# Mutating a minibinder against eIF4E

The target is the EIF-4F 25 kDa subunit of Oikopleura dioica, better known as eIF4E, the protein that recognizes the mRNA cap. The site combines exposed tryptophans, a lysine-rich loop and strands carrying positively charged side chains.

Target sequence: MSDTVTTNEVVEEVPKEQGDQKEEAKEAHVNGNDDAATNEENLHPLESAWDFWYLSADKTKEWEERMTKVMTFNTVEDFWACYHHVSLPSKLSVGSDYMIFKSGIAPKWEDSKNEDGGKWVLETDKKYRCNVDGSWLETLLGCIGEGFEEGGEYVNGAVVQIRKRVDRLQLWTAEIPEPNAAVSLGRQFKKKLNIPDGLKVKYNVHKDAITRKGSTLAARHTV

Starting binder, 64 residues: MKFNVENPTEEQLKIFKNVNKFYEKYGDKMTYEQFKEEMHDRYGLDPEEVDNILKYRKKYGKIR

The two are predicted to dock like this:
Amino acid sequence: MSDTVTTNEVVEEVPKEQGDQKEEAKEAHVNGNDDAATNEENLHPLESAWDFWYLSADKTKEWEERMTKVMTFNTVEDFWACYHHVSLPSKLSVGSDYMIFKSGIAPKWEDSKNEDGGKWVLETDKKYRCNVDGSWLETLLGCIGEGFEEGGEYVNGAVVQIRKRVDRLQLWTAEIPEPNAAVSLGRQFKKKLNIPDGLKVKYNVHKDAITRKGSTLAARHTV
Amino acid sequence: MKFNVENPTEEQLKIFKNVNKFYEKYGDKMTYEQFKEEMHDRYGLDPEEVDNILKYRKKYGKIR
Repeated sequence: MSDTVTTNEVVEEVPKEQGDQKEEAKEAHVNGNDDAATNEENLHPLESAWDFWYLSADKTKEWEERMTKVMTFNTVEDFWACYHHVSLPSKLSVGSDYMIFKSGIAPKWEDSKNEDGGKWVLETDKKYRCNVDGSWLETLLGCIGEGFEEGGEYVNGAVVQIRKRVDRLQLWTAEIPEPNAAVSLGRQFKKKLNIPDGLKVKYNVHKDAITRKGSTLAARHTV
Repeated sequence: MKFNVENPTEEQLKIFKNVNKFYEKYGDKMTYEQFKEEMHDRYGLDPEEVDNILKYRKKYGKIR
């Protein structure tokens, strides 16, 4: 409760070093001394590697300049190290995002792996603000643990957006050829987050914003 | 805050530049409502702010 606030208002780049000298480290110990590989054998690998991103709230910078890759991880342990290192979403400045995407997929709809896909979008009323942190964690666990069944193979990432009136939580996908798989994924997403039936979650296809002119853009699916 | 169409601050002009760059690329390819949704997604701008920014664009030209 208390102390995470002071250090995590702004997510810093992922430090990976310790300033140790490598000195001429010789091989003295070329004899296969124990190294990080041994420690990694005790870790619990994830199915995929993931990048965790932070988007700062500074609207005066171009969007790309606001983006920071905080950490890449492919083990359960490194995921928790990342999660505990950063602030909870509810503590972020208005206008900030967190994002997690499979490594190799940029966190924008223009990426070739995203551009023909879409996103399931949940808007969280401010009266449910305390749920954004828990809902974000559940979403993260669903992504890294491959916890979605039908349609889950299309999941590319997730985004949480802290905004002035409502926060948004999104599950991003590649193109999902079968509408039933897209709907199933959305229902699973809604269920994992314990979202009441009266609150709708909507699937928006990214390219619909630029290819369907002349009419009000409706979500491709709603659950 | 609220974008001042008649006398935008230096900070607001930077925001205008970002919005205008996206508008130049996609403004003719999406409806106004879709454009406002993108600006909310990317920059956290309320619809009224986008209205004012594009009002400024129409009145004073494309890019500053």

All structures here are computed, and every verdict on binding is a prediction from a modeled interface, not a measurement. Each mutant is made from, and compared with, the best binder so far, called the parent sequence. Mutations are always in the binder.

## 1. V19I

V19, in the binder's first helix, has no steady contact with the target. Is V19I predicted to hold on as well as before?

Result: Yes, about as well. Isoleucine makes no lasting contact either, which probably explains the tie, and the parent sequence stays.

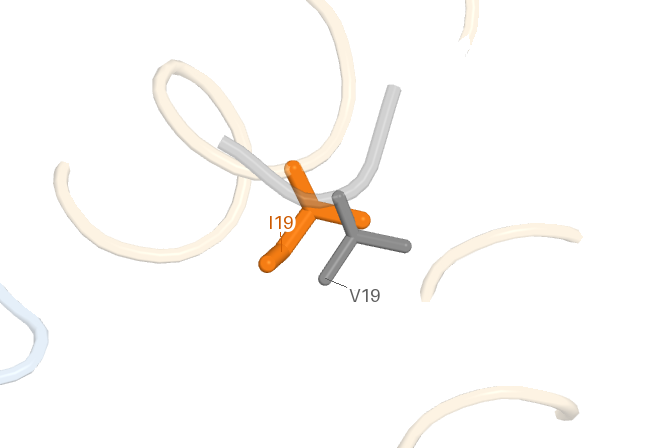
V19I, with no target residue near enough to draw; close-ups show old side chains in gray, new ones in orange and target residues in blue. The close-ups each come from a single predicted structure, whose polar contacts are dashed; the text goes by what most predictions agree on, which may be fewer bonds.

## 2. D41Y/L45Q

Binder D41, in the second helix, forms salt bridges with target K119 and R168, while L45, in the following loop, rests against target K59. Is D41Y/L45Q predicted to bind more strongly or more weakly?

Result: Far more weakly, with no reliable bound pose. Replacing a charge-paired aspartate with a bulky ring is a plausible cause, though the two mutations cannot be separated.

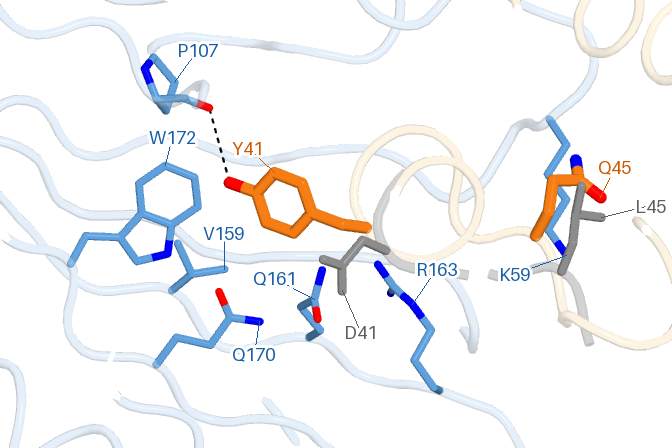
D41Y/L45Q with target residues including K59, Q161, R163 and Q170.

## 3. N18E

Binder N18, in the first helix, hydrogen-bonds to the backbone of target K59 and K61. For predicted binding, is N18E an upgrade or a downgrade?

Result: A large downgrade. The binder cannot be placed with confidence. Glutamate is longer and lacks asparagine's hydrogen-bond donor, so it probably suits that backbone poorly.

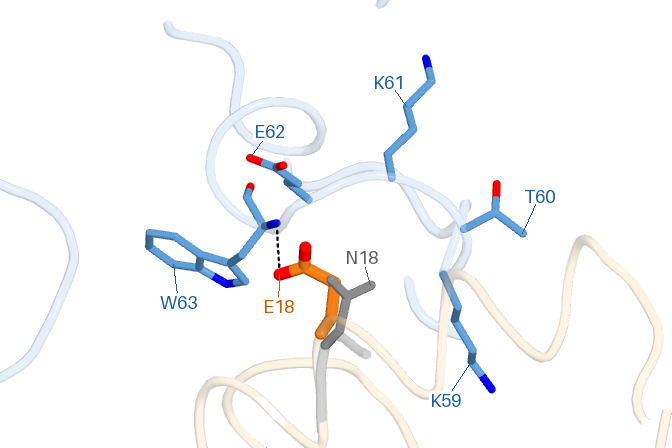
N18E beside target residues K59 through W63.

## 4. M30L/Q34E

Binder loop residue M30 touches target A209, and Q34, in the second helix, touches target A209 and L217. How does M30L/Q34E alter the modeled interaction?

Result: It is diminished. L30 has no steady contact, and E34 only grazes target D208 and R212. Lost packing at either position may be responsible.

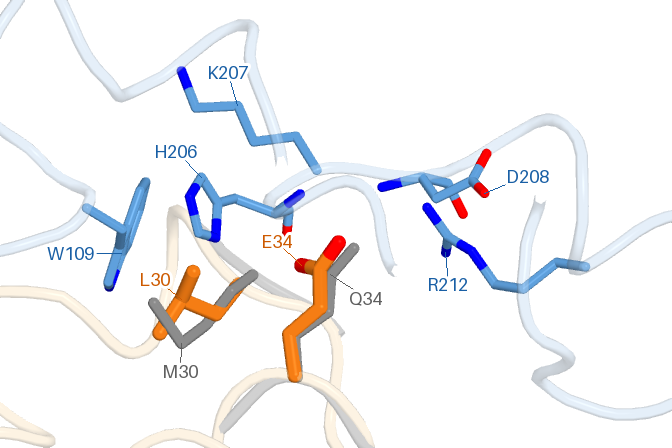
M30L/Q34E near target W109, D208 and R212, with the old binder laid onto the new pose.

## 5. K29D

K29 ends the binder's first helix and lies against target I210. Which word fits K29D's predicted binding, stronger or weaker?

Result: Weaker. Aspartate only brushes target A209, I210 and R212, and binder Q34 loses target A209. A short acid probably cannot cover this nonpolar patch as lysine's long chain does.

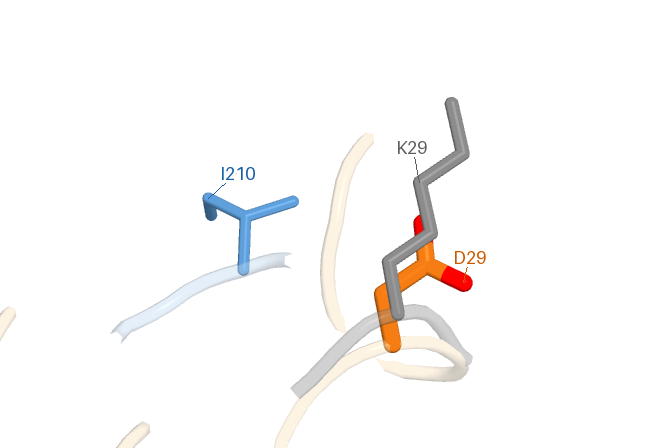
K29D beside target I210.

## 6. K2L

K2 sits in the binder's opening loop, without a regular partner on the target. Is K2L positive, negative or null for predicted affinity?

Result: Null, most likely. Leucine finds no partner either, so the interface seems indifferent to the swap.

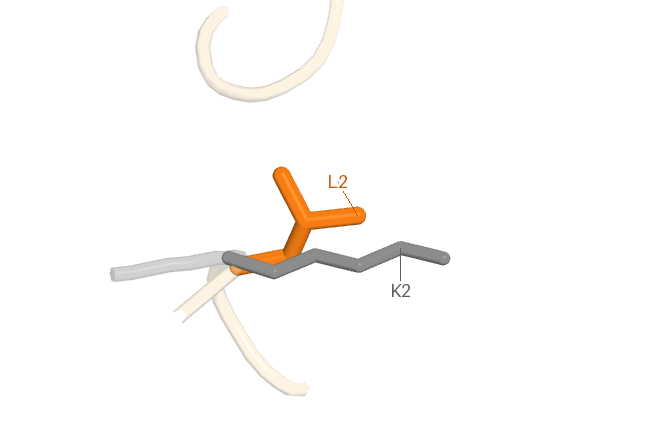
K2L, with no target residue close enough to show.

## 7. D28N

Binder D28, in the first helix, makes a backbone hydrogen bond to target K213. Is D28N expected to hold the target as well as before?

Result: Yes, about equally well. The bond shifts to target R212. Because it uses the binder's backbone, the side chain may matter little.

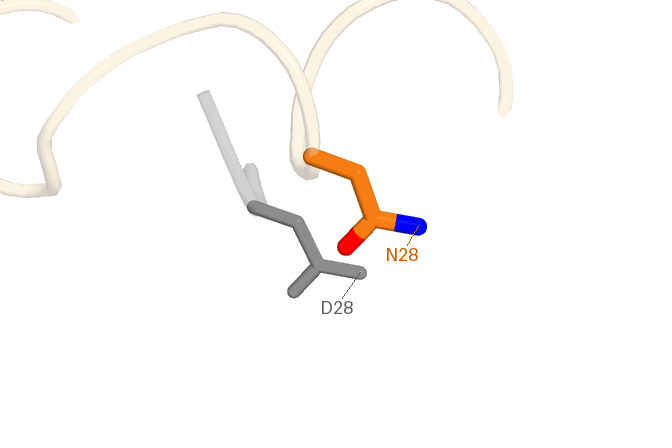
D28N, with no target residue within drawing range.

## 8. D41E

Binder D41 pairs with target K119 and R168, and its backbone bonds to target R163. Is D41E a stronger or weaker predicted binder than the parent sequence?

Result: Neither, about on par. Glutamate keeps those contacts and adds hydrogen bonds to target Q161 and Q170, without clear benefit. The retained negative charge is probably what counts.

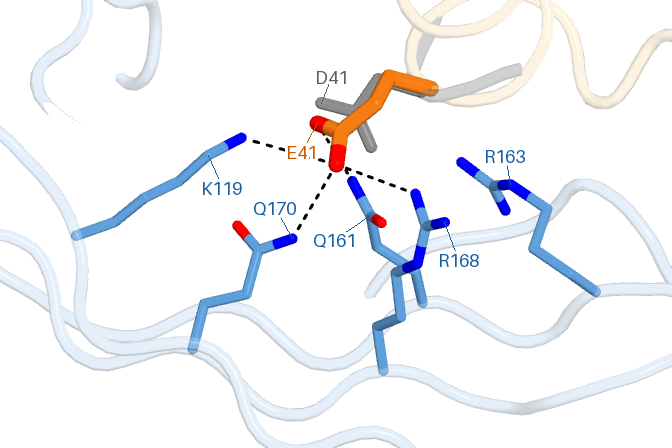
D41E among target K119, Q161, R163, R168 and Q170.

## 9. H40L

Binder H40, in the second helix, leans on target R163 and bonds to it through the backbone. Is H40L an upgrade or a downgrade for computed binding?

Result: A large upgrade, and this mutant becomes the parent sequence. Leucine keeps both contacts and also reaches target R168, while binder D41 gains hydrogen bonds to target Q161 and Q170. Leucine may suit the arginines' hydrocarbon stems and help seat its neighbor.

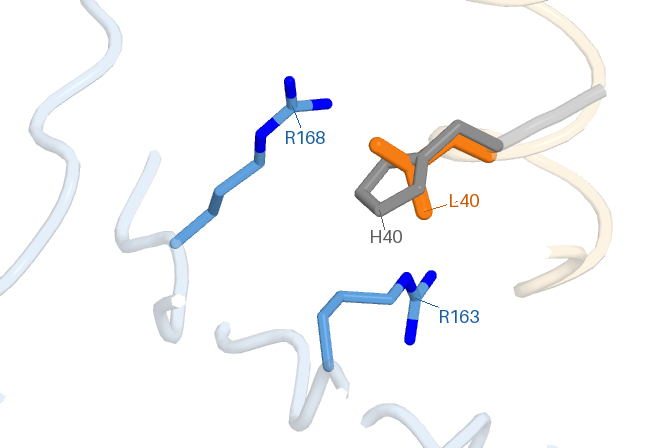
H40L with target R163 and R168.

## 10. N18Q/R42L

Binder N18 now bonds to the target backbone from K59 to K61. R42, in the binder's second helix, lies against target W63 and forms a salt bridge with target E110. What does N18Q/R42L do to the predicted interaction?

Result: It is greatly diminished, and no trustworthy pose emerges. Glutamine may be too long for the backbone bonds, and leucine cannot form a salt bridge. Either or both could be responsible.

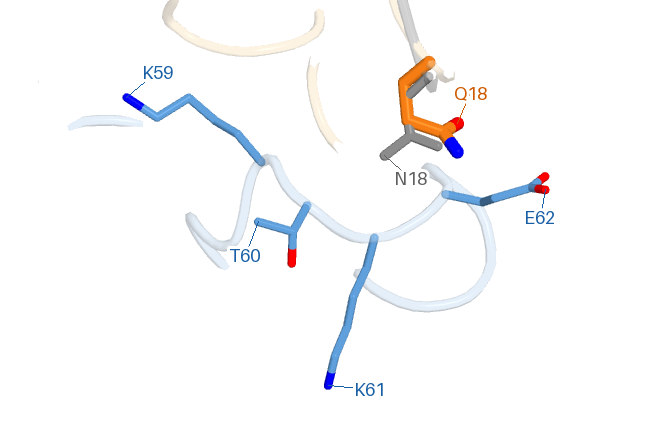
N18Q beside target K59, T60, K61 and E62.

## 11. Q34S/L45Y

Binder Q34 contacts target A209 and L217, and binder L45 contacts target K59. Is the predicted binding of Q34S/L45Y stronger or weaker?

Result: Stronger, so both mutations join H40L in the parent sequence. Y45 keeps the packing and adds a hydrogen bond to target K59's backbone, while binder E49 gains a salt bridge to that lysine. S34 hardly reaches target A209. The contacts point toward tyrosine, though this pair alone cannot assign credit.

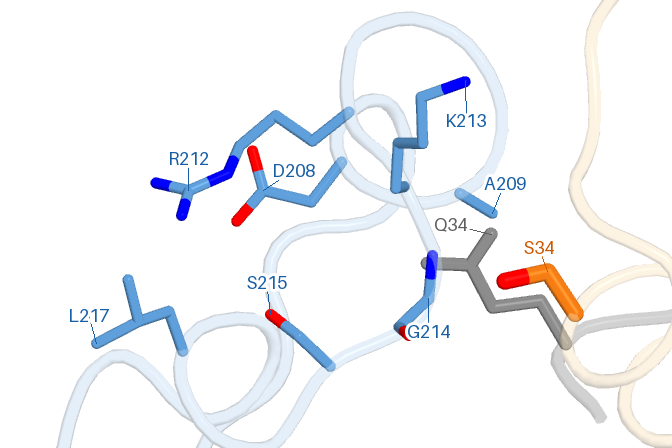
Q34S with target residues including A209, R212 and L217.

## 12. M30L/T31S

In the loop after the binder's first helix, M30 touches target A209 and I210, and T31 touches target G214. Is M30L/T31S positive, negative or null for expected affinity?

Result: Negative, most likely. L30 retains both partners and S31 hydrogen-bonds to target G214's backbone, so the contacts do not explain the decline.

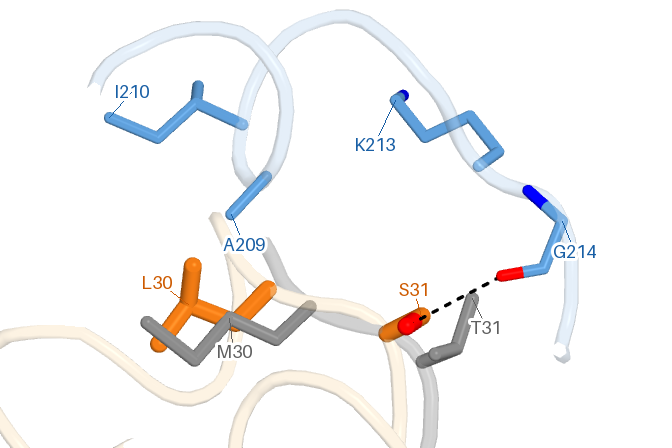
M30L/T31S near target A209, I210, K213 and G214.

## 13. K29L/R42Y

Binder K29 now only skims target A209 and I210, while R42 engages target W63 and E110. Is K29L/R42Y predicted to hold on as well as the parent sequence?

Result: Yes, about as well, and it is not carried forward. L29 settles against target I210. Y42 packs with target W109, W172 and H206 and hydrogen-bonds to target K119 and H206. Losses may offset this, including the salt bridge to target E110 and binder Y45's hydrogen bond.

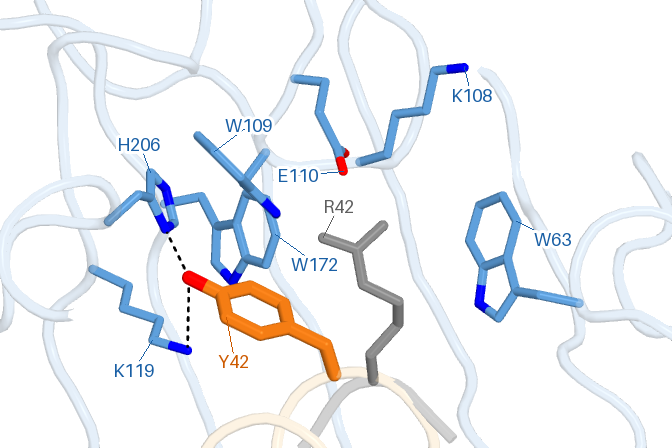
R42Y among target residues including W63, W109, K119, W172 and H206.

## 14. Y45L

Binder Y45 lies along target K59 and bonds to its backbone. Does Y45L, which restores the original residue, make a stronger or weaker predicted binder?

Result: Weaker. Leucine still packs, but the hydrogen bond disappears, as does binder E49's salt bridge. With S34 unchanged, this isolates a benefit from tyrosine, plausibly through its hydroxyl.

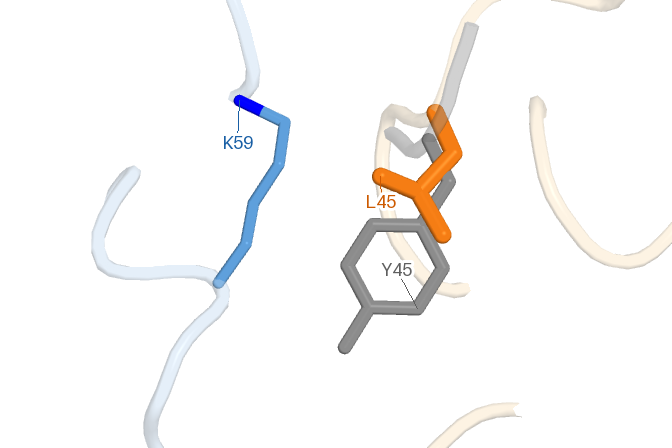
Y45L beside target K59.

## 15. M30L/R42Y

Binder M30 covers target A209 and I210, and binder R42 meets target W63 and E110. For modeled binding, is M30L/R42Y an upgrade or a downgrade?

Result: Neither, a sideways move that leaves the parent sequence in place. L30 keeps its packing, and Y42 again meets target W109, W172 and H206. Binder E38, D41 and Y45 each lose a hydrogen bond, suggesting another even trade.

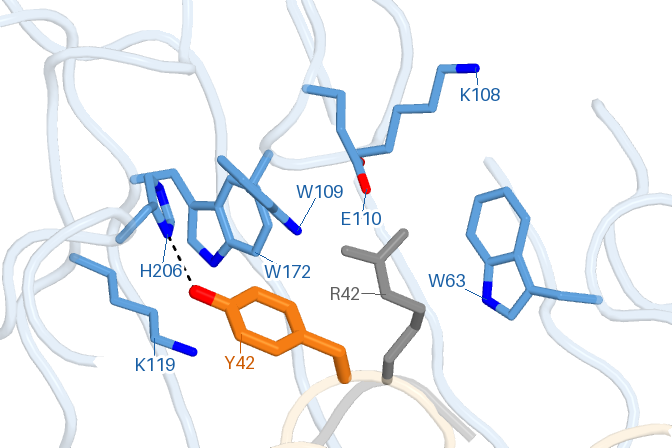
R42Y with target residues including W109, K119, W172 and H206.

## 16. E49S

E49, in the binder's third helix, forms a salt bridge with target K59. How does E49S change the predicted interaction?

Result: It leaves it essentially unaltered. Serine makes no steady contact, so the bridge seems to contribute little, as is common for surface charge pairs. E49 stays.

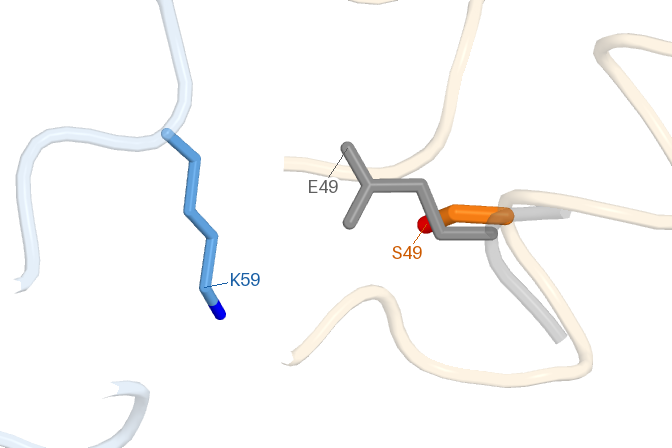
E49S near target K59.

## 17. E37M/D46S

Binder E37, in the second helix, forms a salt bridge with target R168, and loop residue D46 touches target K164. Is the expected binding of E37M/D46S stronger or weaker?

Result: Much weaker. M37 scarcely reaches target R168, S46 loses steady contact, and binder I15, N18 and M30 each lose a contact too. Removing two acids from a basic surface is a likely cause, though their shares are unknown.

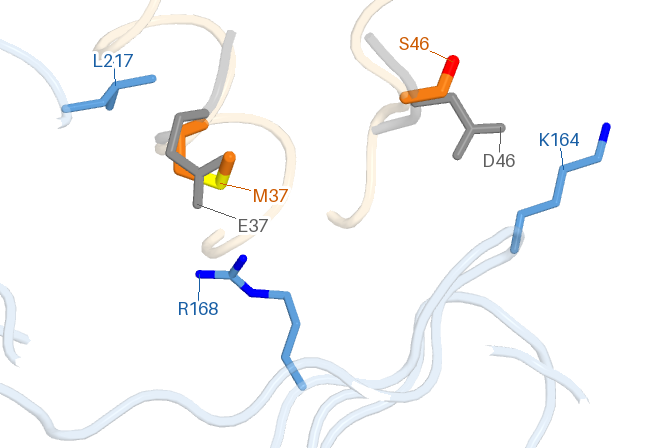
E37M/D46S with target K164, R168 and L217.

## What this target wants

The best design is H40L/Q34S/L45Y, predicted to bind far better than the start, with a confidently modeled interface.

Final sequence: MKFNVENPTEEQLKIFKNVNKFYEKYGDKMTYESFKEEMLDRYGYDPEEVDNILKYRKKYGKIR

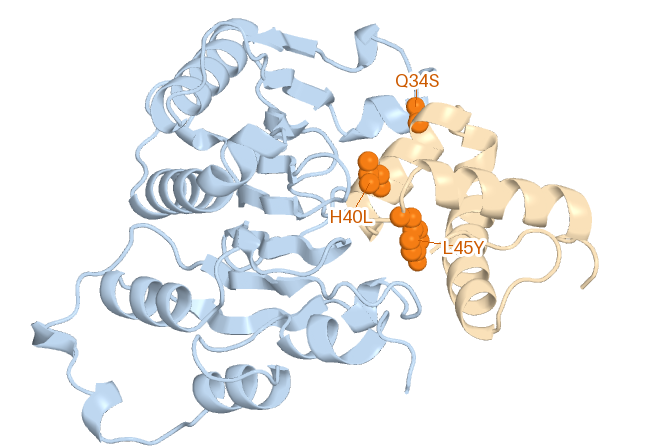
The final complex, with the target pale blue, the binder pale orange and the side chains changed by Q34S, H40L and L45Y as orange spheres.

The predictions favor an acidic second helix facing target K119 and R168. Binder position 41 accepts aspartate or glutamate, and E37 and nearby loop residue D46 are safest kept. Beside these charges, leucine at 40, against target R163, gives the clearest gain.

At the target's K59 loop, they favor side chains that hydrogen-bond to backbone: asparagine at binder position 18 and tyrosine at 45. Binder position 42 accommodates arginine or tyrosine against the target's tryptophans, and methionine at 30 is the safer choice by target A209 and I210.

The predictions disfavor glutamate at binder position 18 and aspartate at 29. They also warn against D41Y/L45Q, N18Q/R42L and E37M/D46S, although only as pairs. Extra contacts alone do not ensure better predicted binding, especially when they come at the cost of existing ones.